This example follows a minibinder of 83 residues, a small single-chain protein, as it is edited against a GNAT superfamily N-acetyltransferase from Actinomycetospora. The structures and the binding outcomes here are all computed; none has been measured in an experiment.

Target sequence: MSEWTWTAEPTPVWDATKADAFSPAGPGLHGLGSPSEGDALGDAWWRIGTADGEVAGFGRLDDTWGDAEVLVAVVPAFRGHGVGSWAMNRLAEEAAARSLNYVYNVVPVNHPDREGVQAWLSSQGFDARDTGELRRRVRVTDTAVTPSSS

Starting design: SSKYRPKTYTNTIIAKNEEEFAAKLARKGVFLNEKPTDEDREVPMDEDSKLAPAKKLGAEFVVARIKKEGKKYTVSLIAYYRQ

Computed backbone of the complex, before any changes:
């Protein structure tokens, strides 16, 4: 049972609300560098909201050559309430709608809770690869067809 | 006739300067030997970076084409598959 909303941001920018969702680790740990207020972010972003209009978090897809890197940032006050799992399912649906095959993430080796994040991704259906990335299939029917050699 | 069949993967990267663009592109496994310009053209890739995108895509090799329009960079990887 979810009461969260999922709103595409047509012009995603860095702002104080995103800064709150990325605290305390910060945007640099997630590959966003050191953005300033109003900087365009690129890629596809969605805002996660409550019924009364509060921001609970954000989701991001970064199309990377046929797959998408995913990012979920949950505002500290809303952590531990299932927002992350809900958002991940929404991101998988968005990736499938874009005809992508996988969503993926690479947890940095210097992440202060790398093992915890990797365990959480595994619980969300991501499988670890020997490259260090974790990925989750988002299109169900595409794996039933294997090209045959003739 | 061609002995390769191409497939193109296109992304748009927003970056406020060339340093940020290079960093964002590097996260996607692509390193360039020349700065992109406003001309839509092939931009030489670093020799080591050619292998990573090709391996990811299952391709024999890849070529990067880039067009810069202010802060918007249109990046196309053209992957070639042996027929």
């Amino acid at each position: 049972m979810s009461e969260w909303t999922w709103t595409a941001e047509p012009t995603p920018v860095w702002d104080a609300t995103k800064a709150d969702a990325f605290s305390p680790a910060g945007p640099g740990l997630h590959g966003l560098g050191s953005p300033s207020e109003g900087d365009a972010l690129g890629d596809a972003w969605w805002r996660i909201g409550t019924a009364d209009g509060e921001v609970a978090g954000f989701g991001r897809l970064d199309d990377t050559w046929g797959d998408a890197e995913v990012l979920v940032a949950v505002v500290p006050a809303f952590r531990g309430h299932g927002v992350g799992s809900w958002a991940m399912n929404r991101l998988a649906e968005e990736a499938a709608a874009r005809s992508l095959n996988y969503v993926y993430n690479v947890v940095p080796v210097n992440h202060p809770d790398r093992e915890g994040v990797q365990a959480w991704l595994s619980s969300q259906g991501f499988d670890a690869r020997d490259t260090g990335e974790l990925r989750r299939r988002v299109r169900v029917t595409d794996t039933a067809v294997t090209p045959s050699s003739s | 006739s061609s002995k390769y069949r191409p497939k193109t993967y296109t992304n748009t990267i927003i970056a406020k300067n060339e340093e940020e663009f290079a960093a964002k592109l590097a996260r996607k496994g692509v390193f360039l030997n020349e700065k992109p310009t406003d001309e839509d053209r092939e931009v030489p890739m670093d020799e080591d970076s050619k292998l990573a995108p090709a391996k990811k895509l299952g391709a024999e090799f890849v070529v990067a084409r880039i067009k810069k329009e202010g802060k918007k960079y249109t990046v196309s990887l053209i992957a070639y598959y042996r027929q």

The starting design sits over a target surface centred on Trp65 and ringed by acidic residues. From the binder, Tyr9 and Asn11 on strand 1, Val30 in a loop, Lys56 and Leu57 on helix 2, and Val75 and Leu77 on strand 3 all pack against Trp65. Charged binder residues work around this centre: Lys16 pairs with the target's Asp39, Arg27 with Glu69, Lys28 with Asp62 and Lys56 with Asp67. Ile14 on strand 1 rests on Gly42. This is the first working design. Each trial edits the current working design, and an edit is carried forward only if the model prefers the result.

**Trial 1: Arg27 to Gly, Lys56 to Asn**

The edits are Arg27 to Gly on helix 1 and Lys56 to Asn on helix 2. Together they are predicted to be severely damaging, so the working design stays as it is. Arg27 packs on the target's Gly31 and forms a salt bridge with Glu69, although the target's own Arg60 lies close by with a like charge. Lys56 packs on Trp65 and pairs with Asp67. Neither replacement carries a charge, so the loss of attraction to two acidic residues probably contributes. The model finds no reliable placement for the variant, and the two edits can't be separated.

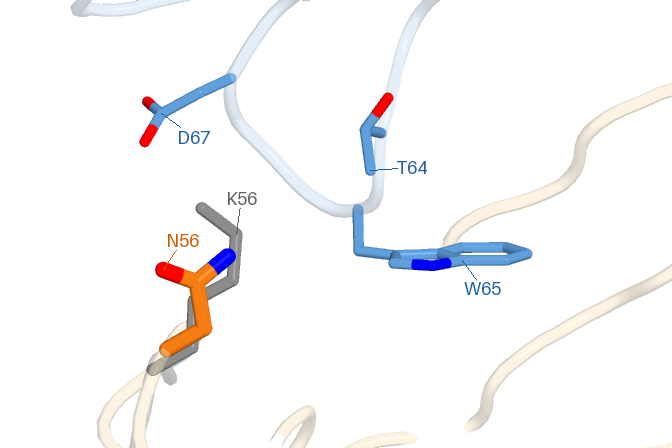
Close-up of Lys56 to Asn near the target's Thr64, Trp65 and Asp67, with the old side chain in gray, the new one in orange and the target's residues in blue. Dashes in these pictures mark polar contacts in a single prediction; the text goes by what most predictions agree on, which may be fewer bonds.

**Trial 2: Ile14 to Val, Leu25 to Asp, Lys56 to Ile**

Here Ile14 becomes Val, Leu25 becomes Asp and Lys56 becomes Ile. The variant is far less likely to bind than the working design, by the model, and none of the edits is kept. In the working design Ile14 packs on Gly42, Leu25 on helix 1 only grazes Trp65, and Lys56 has its salt bridge with Asp67. Asp25 adds a negative charge to a binder facing an acidic surface, a likely source of repulsion. With no dependable pose for the variant, the share of each edit stays unknown.

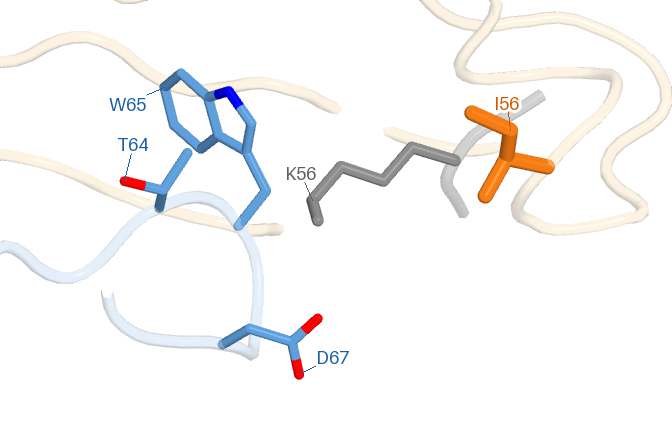
Close-up of Lys56 to Ile, laid onto the earlier design's pose, with the target's Thr64, Trp65 and Asp67.

**Trial 3: Asn11 to Tyr, Val30 to His**

Asn11 changes to Tyr on strand 1, and Val30 to His in the loop after helix 1. The pair is expected to hurt binding badly, and the working design is unchanged. The side chain of Asn11 hydrogen-bonds to the backbone of Asp63 and packs on Trp65, which Val30 also covers. Both new side chains are larger than the old ones, and may not fit the space beside Trp65. The model offers no trustworthy pose against which to check this.

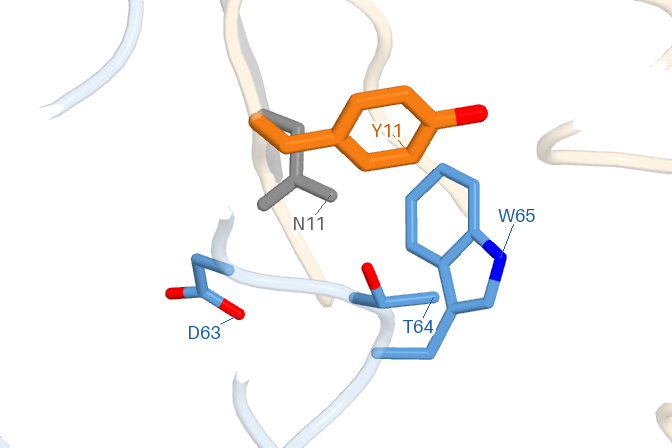
Close-up of Asn11 to Tyr, laid onto the earlier design's pose, with the target's Asp63, Thr64 and Trp65.

**Trial 4: Lys16 to Tyr, Leu57 to Phe**

Lys16 is replaced by Tyr and Leu57 by Phe. The variant is less likely to bind, by the model, though the drop is smaller than in the trials so far; both edits are dropped. Lys16, in a loop, forms a salt bridge with Asp39, while Leu57 on helix 2 packs on Trp65. Tyr has no positive charge to offer Asp39, which may explain part of the loss. Phe57 keeps a hydrophobic character, but the variant's position is too uncertain to show whether it still meets Trp65.

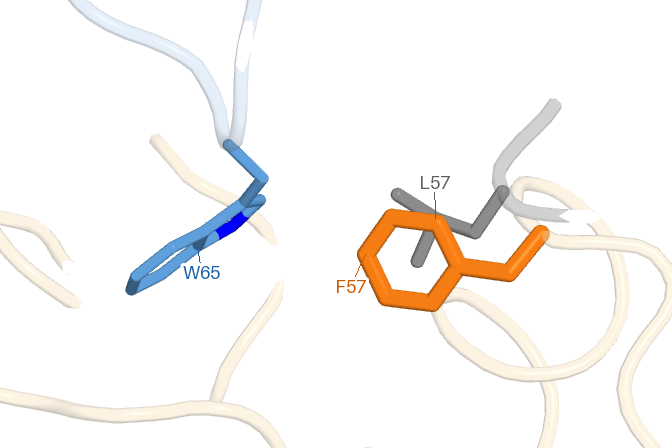
Close-up of Leu57 to Phe beside the target's Trp65.

**Trial 5: Lys16 to Arg, Arg27 to Lys, Lys28 to Leu**

Three edits arrive together: Lys16 to Arg, Arg27 to Lys and Lys28 to Leu. The combination is predicted to be highly damaging and is not adopted. The first two keep their positive charge; the third does not. Lys28, on helix 1, is the busiest residue in the interface. Its side chain pairs with Asp62 and hydrogen-bonds to the backbone of Asp63 and to Thr64, it packs on Thr64 and Trp65, and its own backbone hydrogen-bonds to Trp65. Leu cannot replace the polar side-chain contacts, so it is the likeliest culprit, though this trial alone cannot prove it.

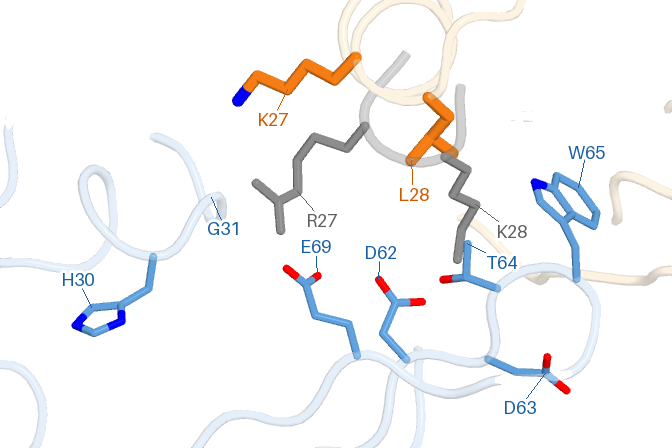
Close-up of Lys28 to Leu and Arg27 to Lys, laid onto the earlier design's pose, with the target's His30, Gly31, Asp62, Asp63, Thr64, Trp65 and Glu69.

**Trial 6: Arg27 to Glu, Lys28 to Glu**

Neighbours Arg27 and Lys28 both become Glu. Binding is expected to suffer greatly, and the working design stands. In place of two positive side chains that pair with Glu69 and Asp62, the variant presents two negative ones to the same acids. Like charges repel, which is the probable reason the model cannot settle on a pose.

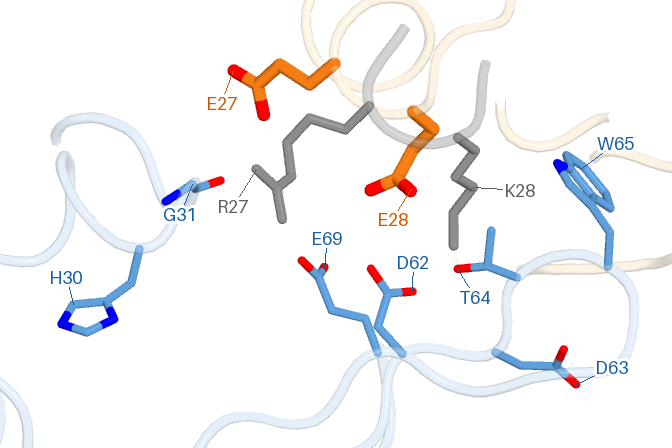
Close-up of Lys28 to Glu and Arg27 to Glu, laid onto the earlier design's pose, with the target's His30, Gly31, Asp62, Asp63, Thr64, Trp65 and Glu69.

**Trial 7: Asn11 to Gln, Val75 to Arg**

Asn11 lengthens to Gln, and Val75 on strand 3 becomes Arg. The model rates the pair far less likely to bind than the working design, which is retained. Gln keeps the amide group of Asn, with one more carbon. Val75 is a small hydrophobic residue packed on Trp65, and swapping it for a long, charged side chain probably disturbs that packing. No clear pose emerges, so the cost cannot be assigned to either edit.

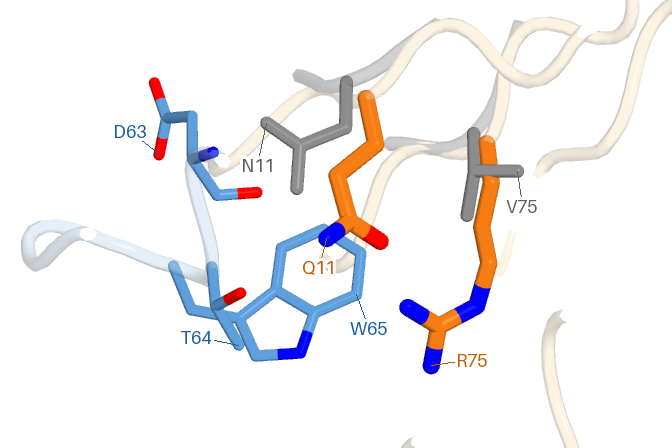
Close-up of Asn11 to Gln and Val75 to Arg, laid onto the earlier design's pose, with the target's Asp63, Thr64 and Trp65.

**Trial 8: Lys28 to Leu**

Lys28 to Leu now stands alone. By itself it is predicted to be severely damaging, and Lys28 remains. This isolates what Trial 5 could not. Leu could still offer hydrophobic contact to Trp65, but it has neither the charge for Asp62 nor the hydrogen bonds for Asp63 and Thr64, and that loss likely outweighs any packing.

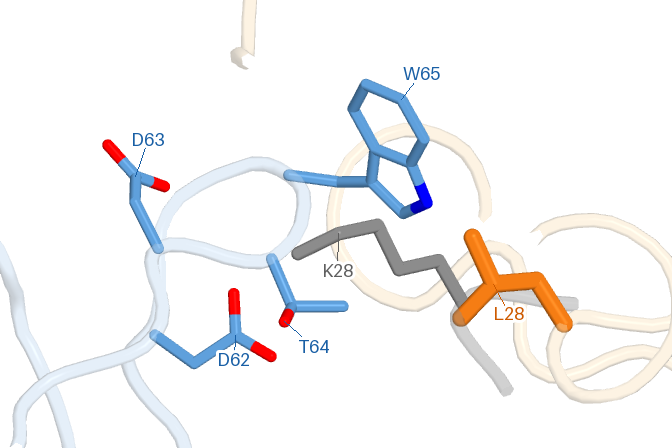
Close-up of Lys28 to Leu, laid onto the earlier design's pose, with the target's Asp62, Asp63, Thr64 and Trp65.

**Trial 9: Lys28 to Leu, Val75 to Asp**

Lys28 to Leu returns, joined by Val75 to Asp. The outcome is again a large predicted loss, and neither edit is carried forward. Since Leu28 is damaging alone, the result says little about Asp75. Still, a negative charge in place of a hydrophobic contact with Trp65, near so many target acids, is unlikely to help.

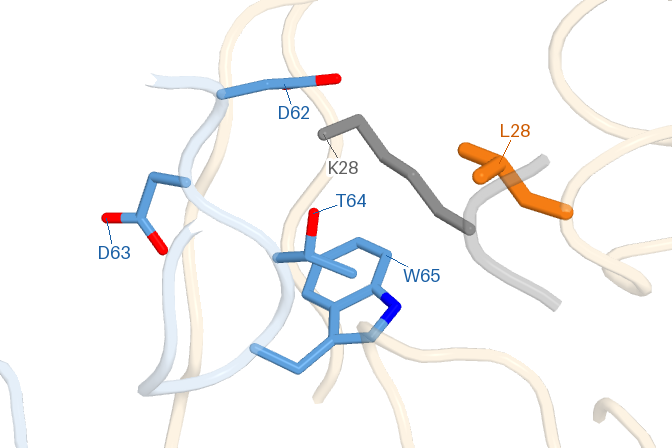
Close-up of Lys28 to Leu, laid onto the earlier design's pose, with the target's Asp62, Asp63, Thr64 and Trp65.

**Trial 10: Leu51 to Lys**

Leu51, on helix 2, becomes Lys. The edit is predicted to be advantageous, and Lys51 joins the working design. Neither the old side chain nor the new one has a steady contact with the target, so the contacts don't explain the gain. One possibility is that an added positive charge suits the acidic target even from a distance.

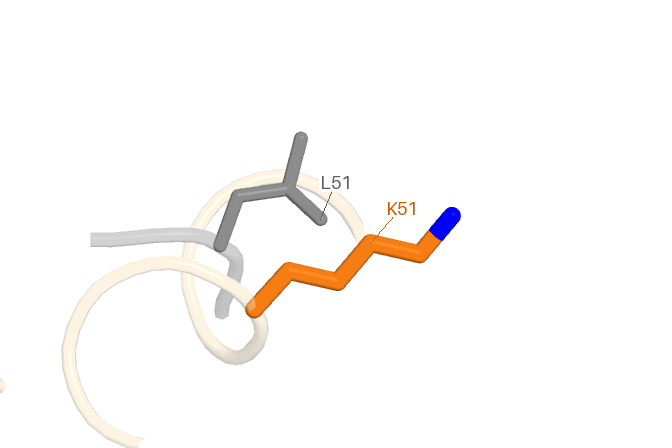
Close-up of Leu51 to Lys, with no target residue near enough to be drawn.

**Trial 11: Lys28 to Trp**

Lys28 is changed to Trp, the only edit. It is far less likely to bind, by the model, and Lys28 stays. Trp is large and aromatic, and might be thought a partner for the target's Trp65. But it has no positive charge to pair with Asp62, which probably matters more here. The variant has no pose firm enough to show where the new ring would go.

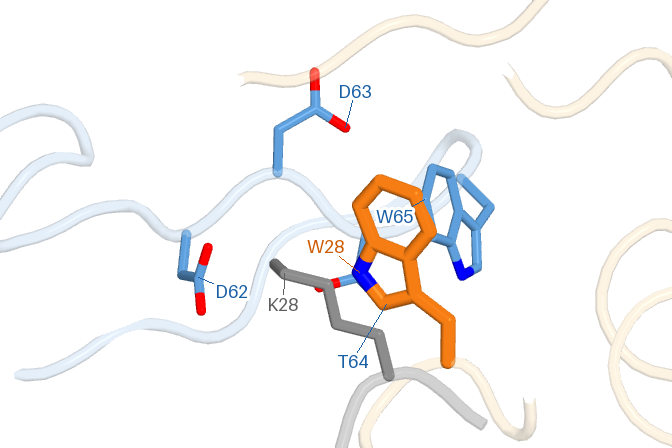
Close-up of Lys28 to Trp, laid onto the earlier design's pose, with the target's Asp62, Asp63, Thr64 and Trp65.

**Trial 12: Lys16 to Gln, Leu77 to Val**

Lys16 becomes Gln and Leu77, on strand 3, becomes Val. Together they are expected to hurt binding a great deal, so the working design is kept. This time the contacts can be read. Val77 still packs on Trp65, as Leu77 did, while Gln16 has lost the salt bridge and only brushes Asp39. The uncharged Gln is therefore the more visible weakness, but the whole pose also shifts, and the edits were not tested apart.

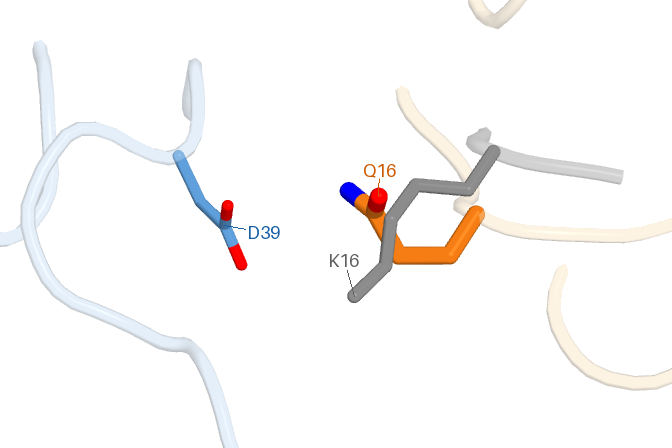
Close-up of Lys16 to Gln beside the target's Asp39.

**Trial 13: Asn11 to Lys, Lys28 to Arg**

Asn11 changes to Lys and Lys28 to Arg. Despite the added charge, the pair is predicted to be strongly damaging and is rejected. Lys11 gains salt bridges with Asp43 and Asp62 and keeps the side-chain hydrogen bond to the backbone of Asp63. Arg28 keeps its pairing with Asp62, its contacts with Thr64 and Trp65 and its backbone hydrogen bond, but loses the side-chain bond to the backbone of Asp63. Elsewhere, Ile14 no longer packs on Gly42. Two positive side chains now share Asp62, which may be a poor arrangement, yet the contacts don't fully account for so large a loss.

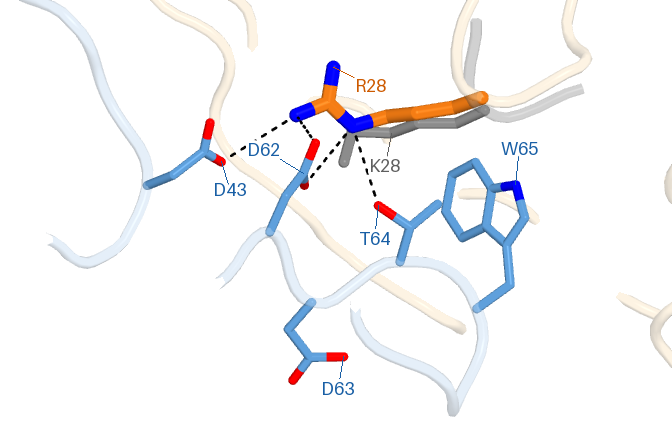
Close-up of Lys28 to Arg with the target's Asp43, Asp62, Asp63, Thr64 and Trp65.

**Trial 14: Asn11 to Ala, Thr12 to Leu, Pro53 to Leu**

Asn11 becomes Ala, Thr12 beside it becomes Leu, and Pro53 on helix 2 becomes Leu. The set is predicted to be advantageous, and all three edits enter the working design. Ala11 gives up the hydrogen bond to Asp63 but still packs on Trp65. Leu12 lightly touches Gly42 and Asp43, where Thr12 had no steady contact, and Leu53 grazes Trp65. In exchange, Leu57 loses its packing on Trp65. Added hydrophobic surface may favor the variant, but which edit matters most is not known.

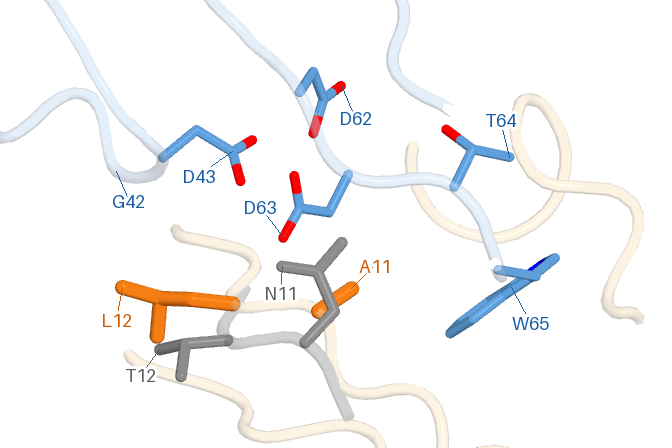
Close-up of Asn11 to Ala and Thr12 to Leu with the target's Gly42, Asp43, Asp62, Asp63, Thr64 and Trp65.

**Trial 15: Ala11 to Gly, Lys16 to Leu**

Ala11 is trimmed to Gly, and Lys16 becomes Leu. The variant is far less likely to bind than the new working design, by the model, and both edits are discarded. Ala11 packs on Trp65, and Gly has no side chain with which to do so. Lys16 now bonds to the backbone of Ser34 as well as pairing with Asp39; Leu can do neither, which is probably the heavier cost. Without a settled pose, that remains a judgment.

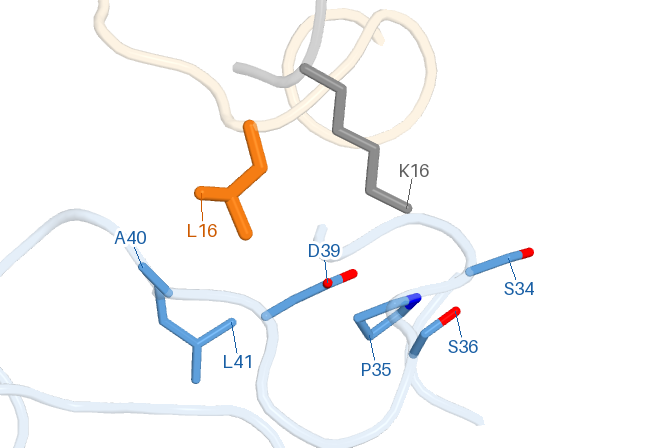
Close-up of Lys16 to Leu with the target's Ser34, Pro35, Ser36, Asp39, Ala40 and Leu41.

**Trial 16: Lys28 to Phe, Leu53 to Tyr**

Lys28 changes to Phe, and the recently introduced Leu53 to Tyr. The pair is predicted to be highly damaging, and the working design does not move. Lys28 still pairs with Asp62 and bonds to the backbone of Asp63, whereas Leu53 merely skims Trp65. Phe, like Leu and Trp before it, lacks the charge for Asp62, the likely main fault. The effect of Tyr53 is hidden behind it.

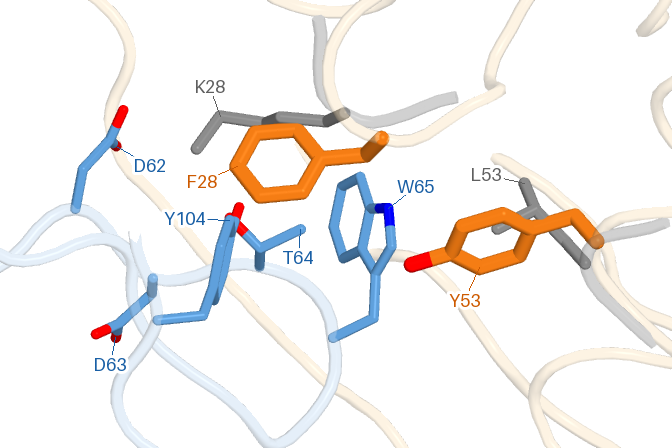
Close-up of Lys28 to Phe and Leu53 to Tyr, laid onto the earlier design's pose, with the target's Asp62, Asp63, Thr64, Trp65 and Tyr104.

**Trial 17: Ile14 to Met, Leu57 to Val**

Ile14 becomes Met and Leu57 becomes Val. Together they are expected to help, and both are carried forward. Met14 packs on Ala40 and Leu41, where Ile14 packed on Leu41 and Gly42. Residue 57 makes only a faint contact with Trp65 before and after. Elsewhere, Lys16 gains a hydrogen bond to Ser36, and the side chain of Lys24 gains one to the backbone of Leu32. Met's longer, flexible side chain may suit this loop, though the two edits were not tried separately.

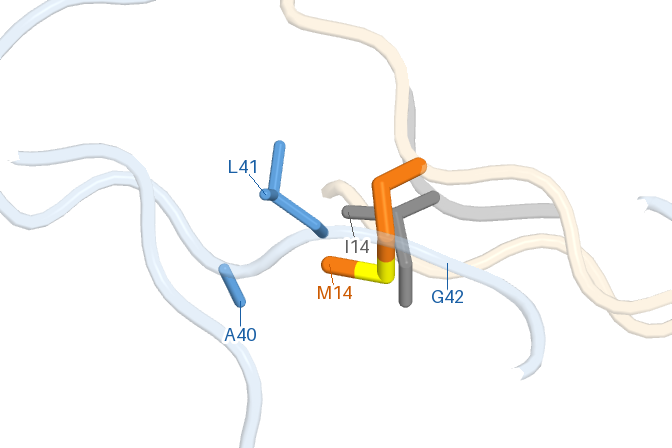
Close-up of Ile14 to Met with the target's Ala40, Leu41 and Gly42.

**The final design**

The working design after Trial 17 is the best of the run, and is predicted to be far more likely to bind than the starting design. It carries six edits: Asn11 to Ala, Thr12 to Leu, Ile14 to Met, Leu51 to Lys, Pro53 to Leu and Leu57 to Val.

Final design: SSKYRPKTYTALIMAKNEEEFAAKLARKGVFLNEKPTDEDREVPMDEDSKKALAKKVGAEFVVARIKKEGKKYTVSLIAYYRQ

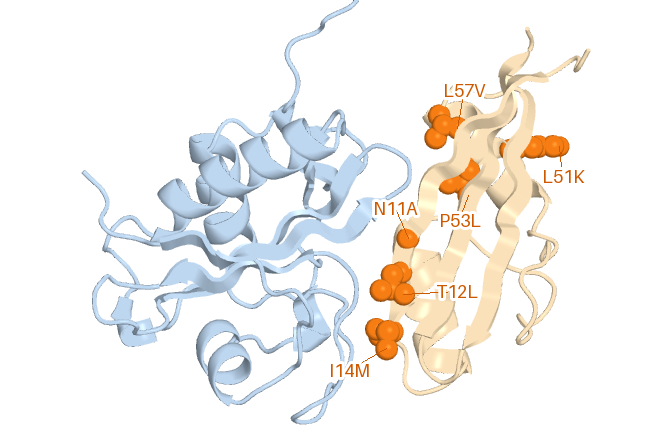
The whole final complex, with the target in pale blue, the binder in pale orange and the side chains that differ from the start as orange spheres.

**What this target wants from a binder**

The predictions favor a positive charge at the acidic edge and compact hydrophobic packing over Trp65. Lys28 is the clearest case. Leu and Trp are each damaging there on their own, and Phe and Glu fail in company. Arg keeps most of the contacts but was tried only alongside Lys11, so it is unproven rather than excluded.

Lys16, facing Asp39 and the Ser34 to Ser36 loop, also seems best left as Lys: Tyr, Gln and Leu all appear in losing combinations, as does Arg, though always with other edits. Arg27, which pairs with Glu69, carries the same advice and the same doubt. Lys56 is less certain, since its replacements fared badly in combinations, yet it has no steady contact in the final interface.

Around Trp65, the predictions favor keeping Val30, Val75 and Leu77 hydrophobic, and avoiding charge at 75. Position 11 does well as a small Ala, in a set with Leu12 and Leu53, while Tyr, Gln, Lys and Gly there all belong to losing sets. Its hydrogen bond to Asp63 is evidently dispensable. Along the loop from Ala40 to Gly42, hydrophobic Leu12 and Met14 are favored. Lys51 helps without touching the target, a reminder that contacts alone do not explain every prediction. Above all, avoid placing negative charge against this acidic surface, and avoid trading a well-paired Lys for hydrophobic bulk.